Substitutions in an antibody Fv modelled against a plant ubiquitin-like domain-containing protein

The target is a ubiquitin-like domain-containing protein from Mesangiospermae: MKVTVVSRSGRELVKGGLELNDSASVADLQEAIYKRTKKFYPSRQRLTLPLPPGSKDRPIVLNYKKSLKDYCDGNSDNITVVFKDLGPQVSYARFFSGSTWVL

The starting Fv, numbered sequentially along each chain: VH: EVQLQESGPSLVKPSQTLSLTCSVTGDSISNGAWSWIRKFPGNKLEYMGYIMQDGYTYYHPSLKSRISITRDTSKNQHYLQLSSVTTEDTATYYCANEDFDYWGEGTLVTVSA VL: DIVLTQSPATLSVTPGDSVSLSCRASQSVDKELHWYQQKSHESPRLLIKYASTRLSGIPSRFSGSGSGTDFTLSINSVETEDFGMYFCQQDLDYPYTFGGGTKLEIK

Predicted complex (target, then binder):
């Protein structure tokens, strides 16, 4: 499946998007974003479904435990997600100094 | 309609902890990010930080050792604590929602001996 | 930190004039730049988000343009209620930062 990752202004965060397994989770997407950006580790990411321009609705936040297919419309093999940088996290500082940092 | 209101002491002595409450109506603080911003004398605005729906926080690096943002979802309130204040912390303090389209009225806090 | 420089610092105009307020970023903020109005004794009011998107309820005389480092807020035919402070703000990267403001005042 193809994932297009855009900023809140609509700019592609990851040029050309990402190709992931059809069974990939949101967590798998977060790792792929980190691998491609080298900056935005998973806990720094907030991923949402896009809203129509000017909408006042609350965007759906992607749950890291769910499959990406859970957020697709029924006949699509691709998805667009909106990225927000949550900024540096205290948990990330410990995480990056610990065993889960795989650079 | 979303409404935010700041409350707390208007006068704080140097070295004490500044403590403010943001009360929210018309939305749940369990959703999105909830921010604190301050405006210094001279019209300078500073983004202080936020608390996210899942409890993650962000703090401005210059405040990181002194700031705490917490929440009570059962009261629909979030809180600012700023320790070891000086006269340089005198400002009008605002709370705002994630999209910054709703702000509290602001509360002036003066730090003076 | 991303520095936002607003100019002019003060803009004195007569109601009915059209004006442009400048905001320049020290590095690209893409379109992650927002404009606020703050009148005396009021909280900031969001006018324009993402450089050019006017919020619901904001008069059509307000418009925003630009991307990258150079941004403009335009007010066609200034009305008496428009006098006050105007700030730009970026949220591309942390810390989020504000410009120093432009004061729009009556001549």
């Amino acid at each position: 499946m193809k994932v297009t990752v855009v900023s809140r202004s609509g700019r592609e965060l990851v040029k050309g998007g990402l190709e992931l397994n059809d069974s990939a989770s949101v967590a798998d997407l977060q790792e792929a974003i980190y691998k491609r950006t080298k900056k935005f580790y998973p806990s720094r990411q907030r991923l949402t479904l896009p809203l129509p321009p000017g909408s006042k609705d609350r965007p759906i936040v992607l749950n890291y435990k769910k499959s990406l297919k859970d957020y697709c419309d029924g006949n699509s093999d691709n998805i667009t997600v909106v990225f927000k940088d949550l900024g540096p996290q205290v948990s990330y500082a410990r995480f990056f100094s610990g065993s889960t940092w795989v650079l | 309609e979303v409404q935010l209101q700041e409350s707390g002491p208007s006068l704080v002595k140097p070295s004490q902890t500044l403590s403010l409450t943001c009360s929210v109506t018309g939305d749940s603080i369990s959703n999105g990010a909830w921010s604190w911003i301050r405006k210094f004398p001279g019209n300078k605005l500073e983004y202080m930080g936020y608390i996210m729906q899942d409890g993650y926080t962000y703090y401005h690096p210059s405040l990181k050792s002194r700031i705490s943002i917490t929440r009570d979802t059962s009261k629909n309130q979030h809180y600012l604590q700023l320790s070891s204040v000086t006269t340089e912390d005198t400002a009008t303090y605002y709370c705002a929602n994630e999209d910054f389209d709703y702000w509290g009225e602001g509360t002036l806090v003066t730090v003076s001996a | 930190d991303i520095v936002l420089t607003q100019s002019p610092a003060t803009l004195s105009v007569t109601p009915g004039d059209s004006v442009s307020l400048s905001c320049r970023a020290s590095q690209s903020v893409d379109k992650e730049l927002h404009w606020y109005q703050q009148k005396s004794h009021e909280s900031p009011r969001l006018l324009i988000k993402y450089a050019s998107t006017r919020l619901s309820g904001i008069p059509s005389r307000f418009s925003g343009s630009g991307s990258g480092t150079d941004f403009t807020l335009s007010i066609n035919s200034v009305e008496t209620e428009d006098f006050g402070m105007y700030f730009c703000q970026q949220d591309l990267d942390y810390p989020y930062t504000f410009g120093g403001g432009t004061k729009l005042e009556i001549k």

All structures and outcomes here were predicted by computer, and none was measured in an assay.

The first mutant, heavy D27S + heavy E98T + light L55P, was computed to be strongly unfavorable against the starting design, the initial reference. Heavy D27 in CDR-H1 had formed a salt bridge with target R58, and heavy E98 in CDR-H3 with target R46 and K84, while light L55 had no stable contact. The mutant could not be placed reliably, plausibly because neutral serine and threonine cannot replace those charge pairs.

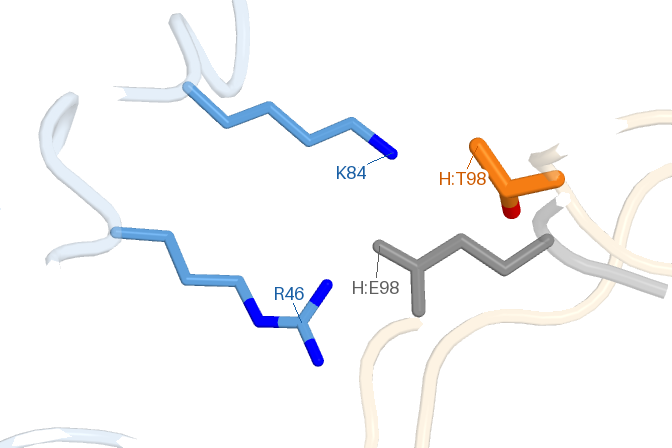
Heavy E98T laid onto the earlier pose near target R46 and K84, with the old side chain gray, the new one orange and target residues blue. In every panel, a dashed line is a polar contact in that particular model; the discussion ignores those that don't recur across predictions.

Heavy M52V + heavy Y56F + heavy Y58H + light Y94F was computed to be highly unfavorable. In CDR-H2, M52 had rested against target R46 and L86, Y58 lay on target P88, and Y56 only grazed the surface. Light Y94 in CDR-L3 had covered target D85 to G87 and hydrogen-bonded to the D85 backbone. Disturbing so much packing around one stretch may explain why no dependable pose emerged.

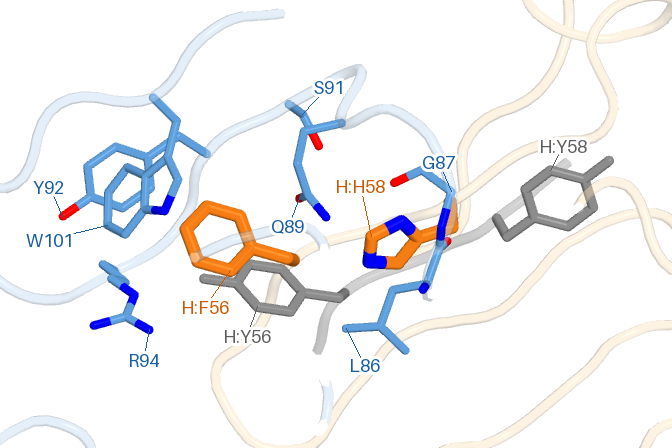
Heavy Y56F and Y58H near target L86, G87 and Q89.

On its own, heavy Y56R was computed to be favorable. The tyrosine had only brushed target L86 and Q89, whereas the arginine hydrogen-bonded to the backbone of target S43, in a helix. A long, flexible donor probably reached a carbonyl that the ring could not. This mutant became the reference.

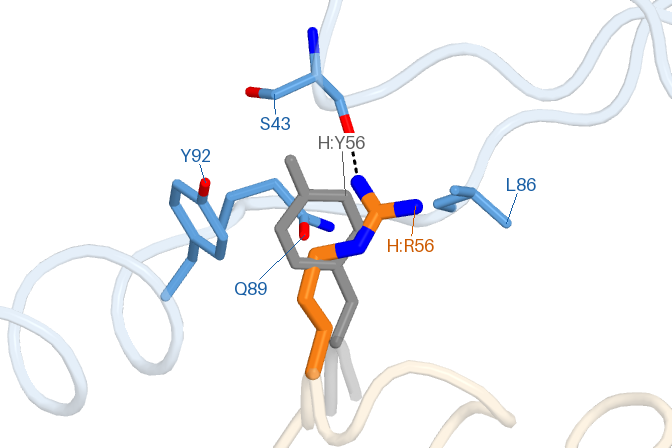
Heavy Y56R with target S43, L86 and Q89.

Heavy S30A + heavy N31S + heavy M52N + light Y50W was computed to be favorable, and all four substitutions were carried forward. Heavy S31 kept the packing on target R58 and added a hydrogen bond to it. Heavy N52 traded packing on target L86 for a hydrogen bond to target R46, while heavy position 30 made no lasting contact with either side chain. In CDR-L2, W50 lay against target R8 and S9 as the tyrosine had, but without the hydrogen bond to R8.

Neighbors adjusted too. Heavy Q53 gained a hydrogen bond to target R46, heavy R56 settled on target L86, and heavy E98 paired with target R8, although light E32 lost its bond to target S7. Better polar pairing with the target's arginines may have helped, but no single substitution could be credited.

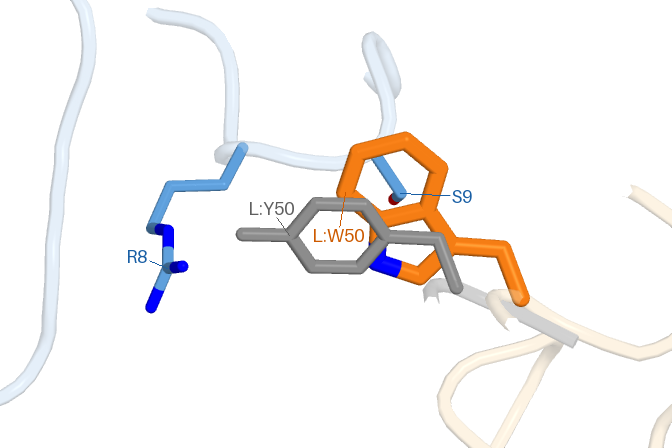
Light Y50W beside target R8 and S9.

The single substitution light D93S was computed to be very unfavorable. This CDR-L3 aspartate had formed salt bridges with target K39 and R44, despite lying near the like-charged target D85. Serine held no contact, and some CDR-H2 contacts rearranged as well. The attraction to the basic residues apparently outweighed any repulsion from D85.

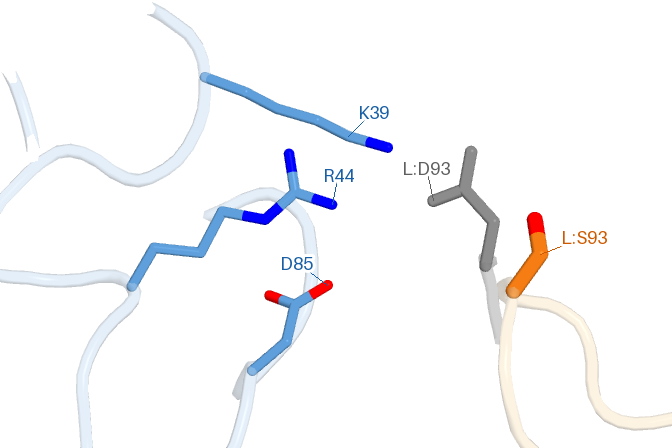
Light D93S with target K39, R44 and D85.

Heavy S31M + heavy E98S + heavy D99E + light D93N was computed to be strongly unfavorable, with no trustworthy pose. Heavy S31 had bonded to target R58, heavy E98 had paired with target R8 and R46, and heavy D99 with R8. Neutralizing both heavy E98 and light D93 against such a basic surface was a likely cause, though the other changes could have contributed.

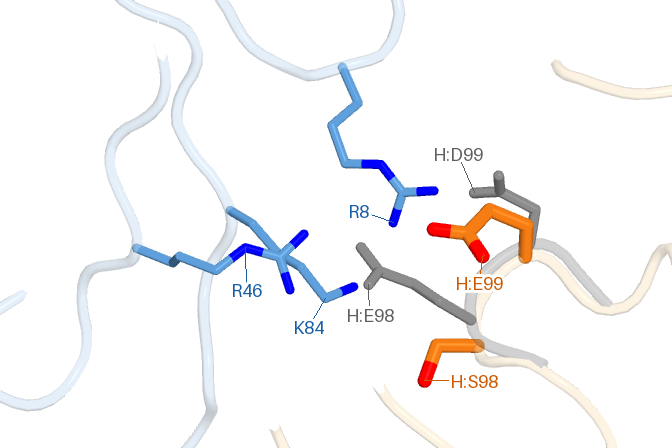
Heavy E98S and D99E laid onto the earlier pose near target R8, R46 and K84.

For heavy S31Y + heavy D54L + heavy R56Y + light W50Y, the result was computed to be heavily unfavorable. It put a bulky ring where heavy S31 met target R58, made the lightly touching heavy D54 hydrophobic, and reverted heavy 56 and light 50 to tyrosine. Removing the arginine that bonded to target S43 may have mattered, but the pose was too uncertain to tell.

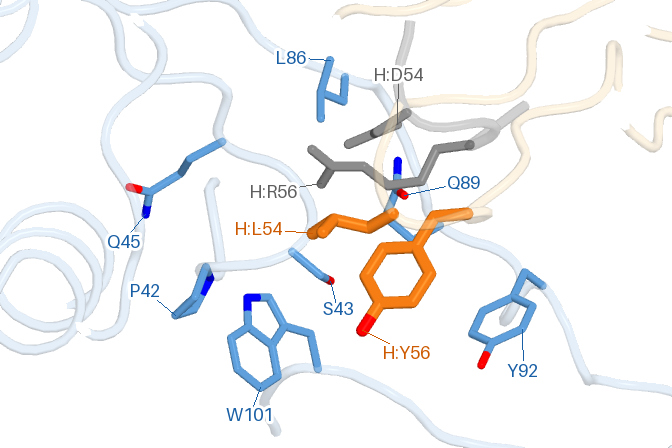
Heavy R56Y and D54L near target S43, L86 and W101.

Heavy D27P + heavy S31M + heavy R56Y + light D30E was computed to be unfavorable by a wide margin. The pose shifted, and neither new CDR-H1 residue held on to target R58. Heavy Y56 packed against target S43, Q89 and R94 without the backbone bond, and heavy N52 lost its bond to target R46. Light E30 in CDR-L1 kept the salt bridge to target R11 and added a hydrogen bond to target S9, evidently too little to compensate.

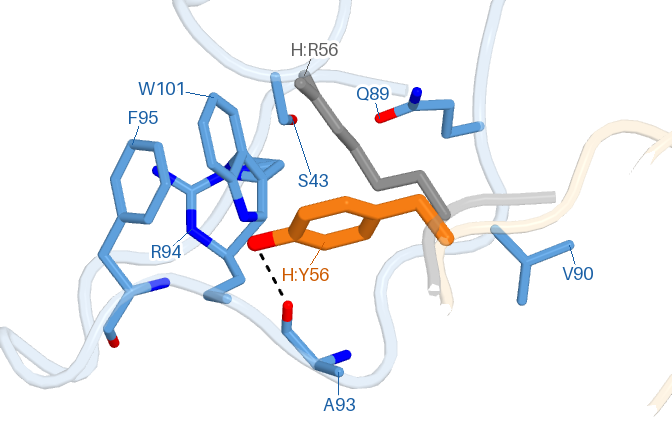
Heavy R56Y near target S43, Q89 and R94, with the old binder laid onto the new pose.

Heavy Q53F was computed to be roughly neutral, so the reference stayed. The glutamine's hydrogen bond to target R46 gave way to packing on R46 and target V61. An aromatic ring can lie along an arginine side chain, and here that seemed an even trade.

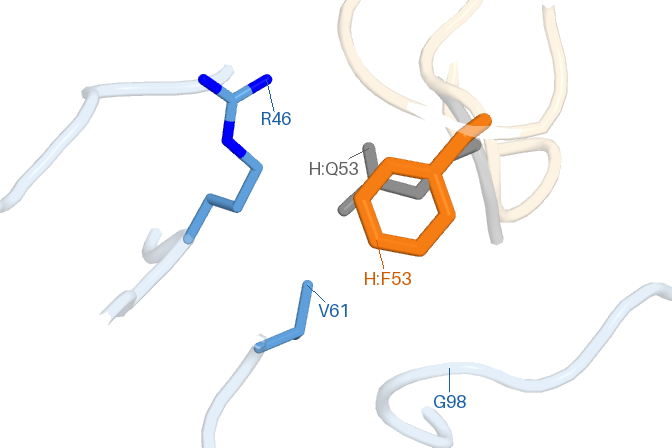
Heavy Q53F with target R46 and V61.

Light Y94L was computed to be strongly unfavorable. Leucine has neither the broad ring that had covered target D85, L86 and G87 nor a hydroxyl for hydrogen bonding, and no reliable pose was found. In this reference, the tyrosine appeared to be an important support.

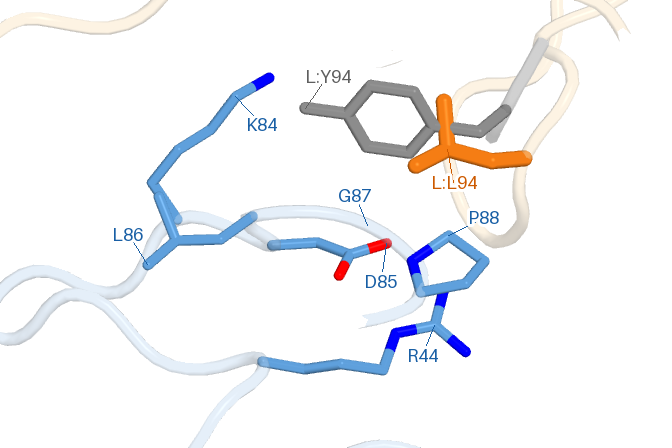
Light Y94L beside target D85, L86 and G87.

Heavy Y58W + heavy E98Q + light E32H was computed to be very unfavorable and left the pose unresolved. It enlarged the ring on target P88 and replaced the CDR-L1 glutamate that bonded to target S9. Glutamine at heavy 98 kept the shape but not the charge that paired with target R8 and R46, a plausible but unisolated cause.

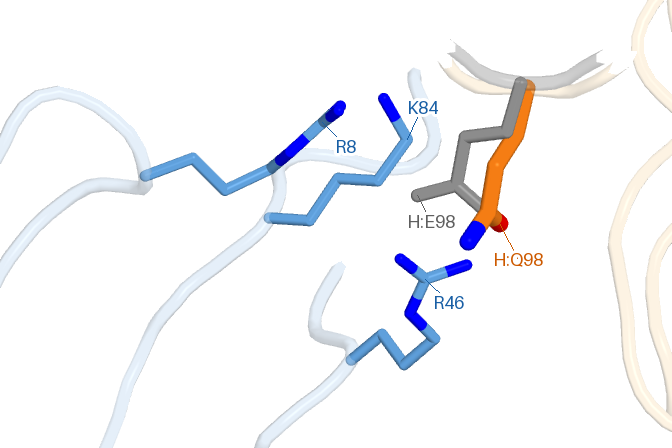
Heavy E98Q laid onto the earlier pose near target R8, R46 and K84.

The combination heavy Q53Y + heavy R56Y + heavy E98D + light W50Y was computed to be highly unfavorable, again without a credible pose. Aspartate kept the charge at heavy 98 but may have been too short for target R8 and R46. The side chains bonding to target R46 and S43 from CDR-H2 and the tryptophan on target R8 and S9 were replaced too, so the cause stayed open.

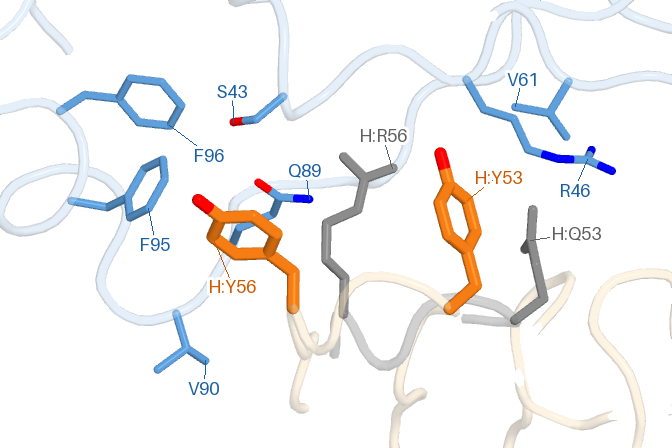
Heavy R56Y and Q53Y near target S43, R46 and V61.

Heavy Q53F + heavy R56Y + light D93S was computed to be strongly unfavorable, and its placement was uncertain. Since Q53F alone had been neutral, suspicion fell on the other two. Losing the light D93 salt bridges to target K39 and R44 had already been costly, and R56Y undid the earlier gain at target S43.

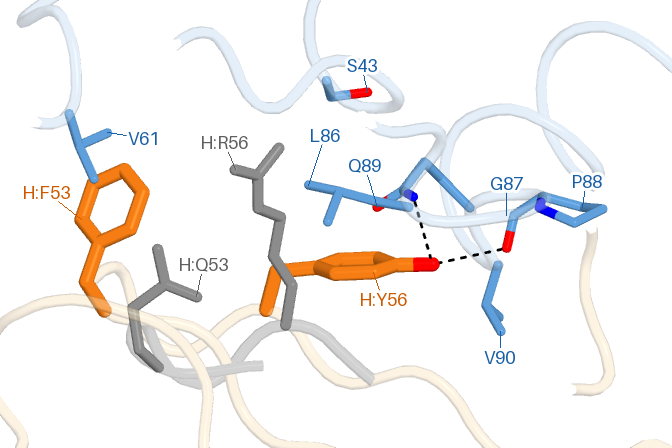
Heavy R56Y and Q53F near target S43, V61 and L86.

Heavy T57S was computed to be sharply unfavorable. This CDR-H2 threonine had only skimmed target Q89, serine made no persistent contact, and neighboring heavy R56 came off target L86. Such small contact changes did not explain so large an effect, although the branched threonine may have helped shape the loop.

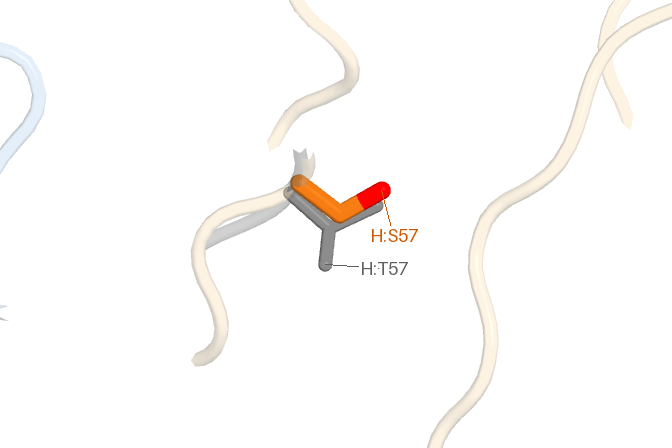
Heavy T57S, with no target residue close enough to be drawn.

Heavy N52I + heavy Q53F + heavy D54K + heavy R56Y was computed to be very unfavorable. It removed the CDR-H2 side chains that hydrogen-bonded to target R46 and S43, and reversed the charge at heavy 54, beside target F95. No convincing pose remained, perhaps because the loop had lost so much polar anchoring.

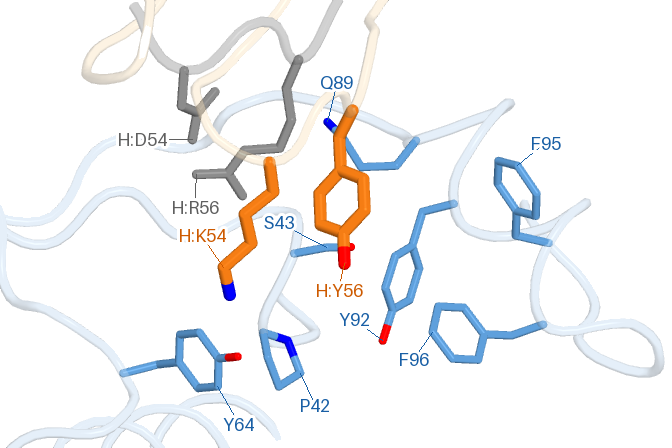
Heavy R56Y and D54K near target P42, S43 and F95.

Heavy Y50N + heavy Q53F + light Y94L was computed to be favorable and became the reference. Heavy Y50 in CDR-H2 had packed on target L86 and bonded to its backbone, whereas the asparagine had no stable contact. Light L94 only grazed target D85 to G87, and heavy F53 lay on target R46 and V61. Meanwhile heavy N52 gained packing on target L86, and heavy R56 on target Q89 and W101. Light W50 came off target R8, and light D93 lost its salt bridge to target R44.

Light Y94L alone had been very costly and heavy Q53F neutral, so context mattered. Shrinking both tyrosines around target L86 may have let CDR-H2 settle closer, but heavy Y50N was never tried separately.

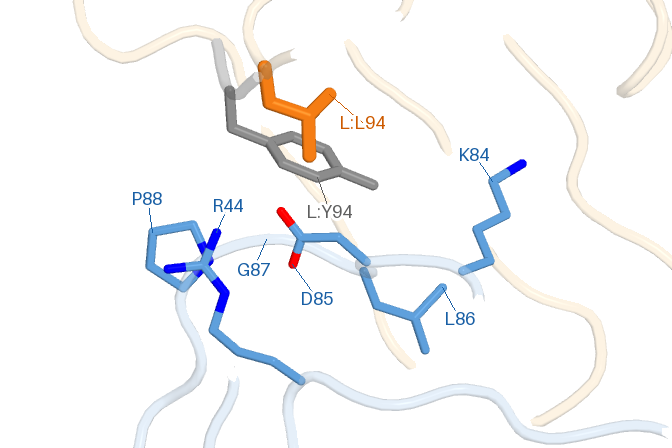
Light Y94L near target D85, L86, G87 and P88.

That design was the best overall, computed to be far more favorable than the start, with a confidently predicted interface. It carried heavy S30A + N31S + Y50N + M52N + Q53F + Y56R and light Y50W + Y94L.

Its sequence was: VH: EVQLQESGPSLVKPSQTLSLTCSVTGDSIASGAWSWIRKFPGNKLEYMGNINFDGRTYYHPSLKSRISITRDTSKNQHYLQLSSVTTEDTATYYCANEDFDYWGEGTLVTVSA VL: DIVLTQSPATLSVTPGDSVSLSCRASQSVDKELHWYQQKSHESPRLLIKWASTRLSGIPSRFSGSGSGTDFTLSINSVETEDFGMYFCQQDLDLPYTFGGGTKLEIK

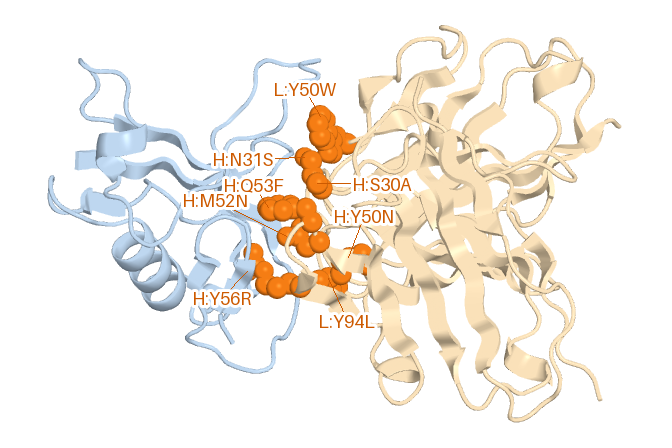
The final complex, with the target pale blue, the binder pale orange and side chains that differ from the start as orange spheres.

Overall, the predictions favored acidic side chains facing the target's basic patches: heavy E98 against R8, R46 and K84, heavy D99 against R8, light D30 against R11, and light D93 against K39. Of these, only light D93 was tested alone, though every mutant altering heavy E98 also fared badly. In CDR-H2 they favored arginine at 56, reaching the backbone of target S43 and Q45, and threonine at 57 beside target Q89. The best design also had asparagine at heavy 52 and an aromatic ring at heavy 53 on target R46, with heavy Y58 on target P88, a small heavy S31 on target R58, and light E32 and W50 at target S9.

The predictions argued against neutralizing the acids, returning heavy 56 to tyrosine, trimming heavy T57, or stripping CDR-H2 of several hydrogen-bonding side chains at once. Leucine at light 94 was favored only together with heavy Y50N + Q53F, so those substitutions are best treated as a set.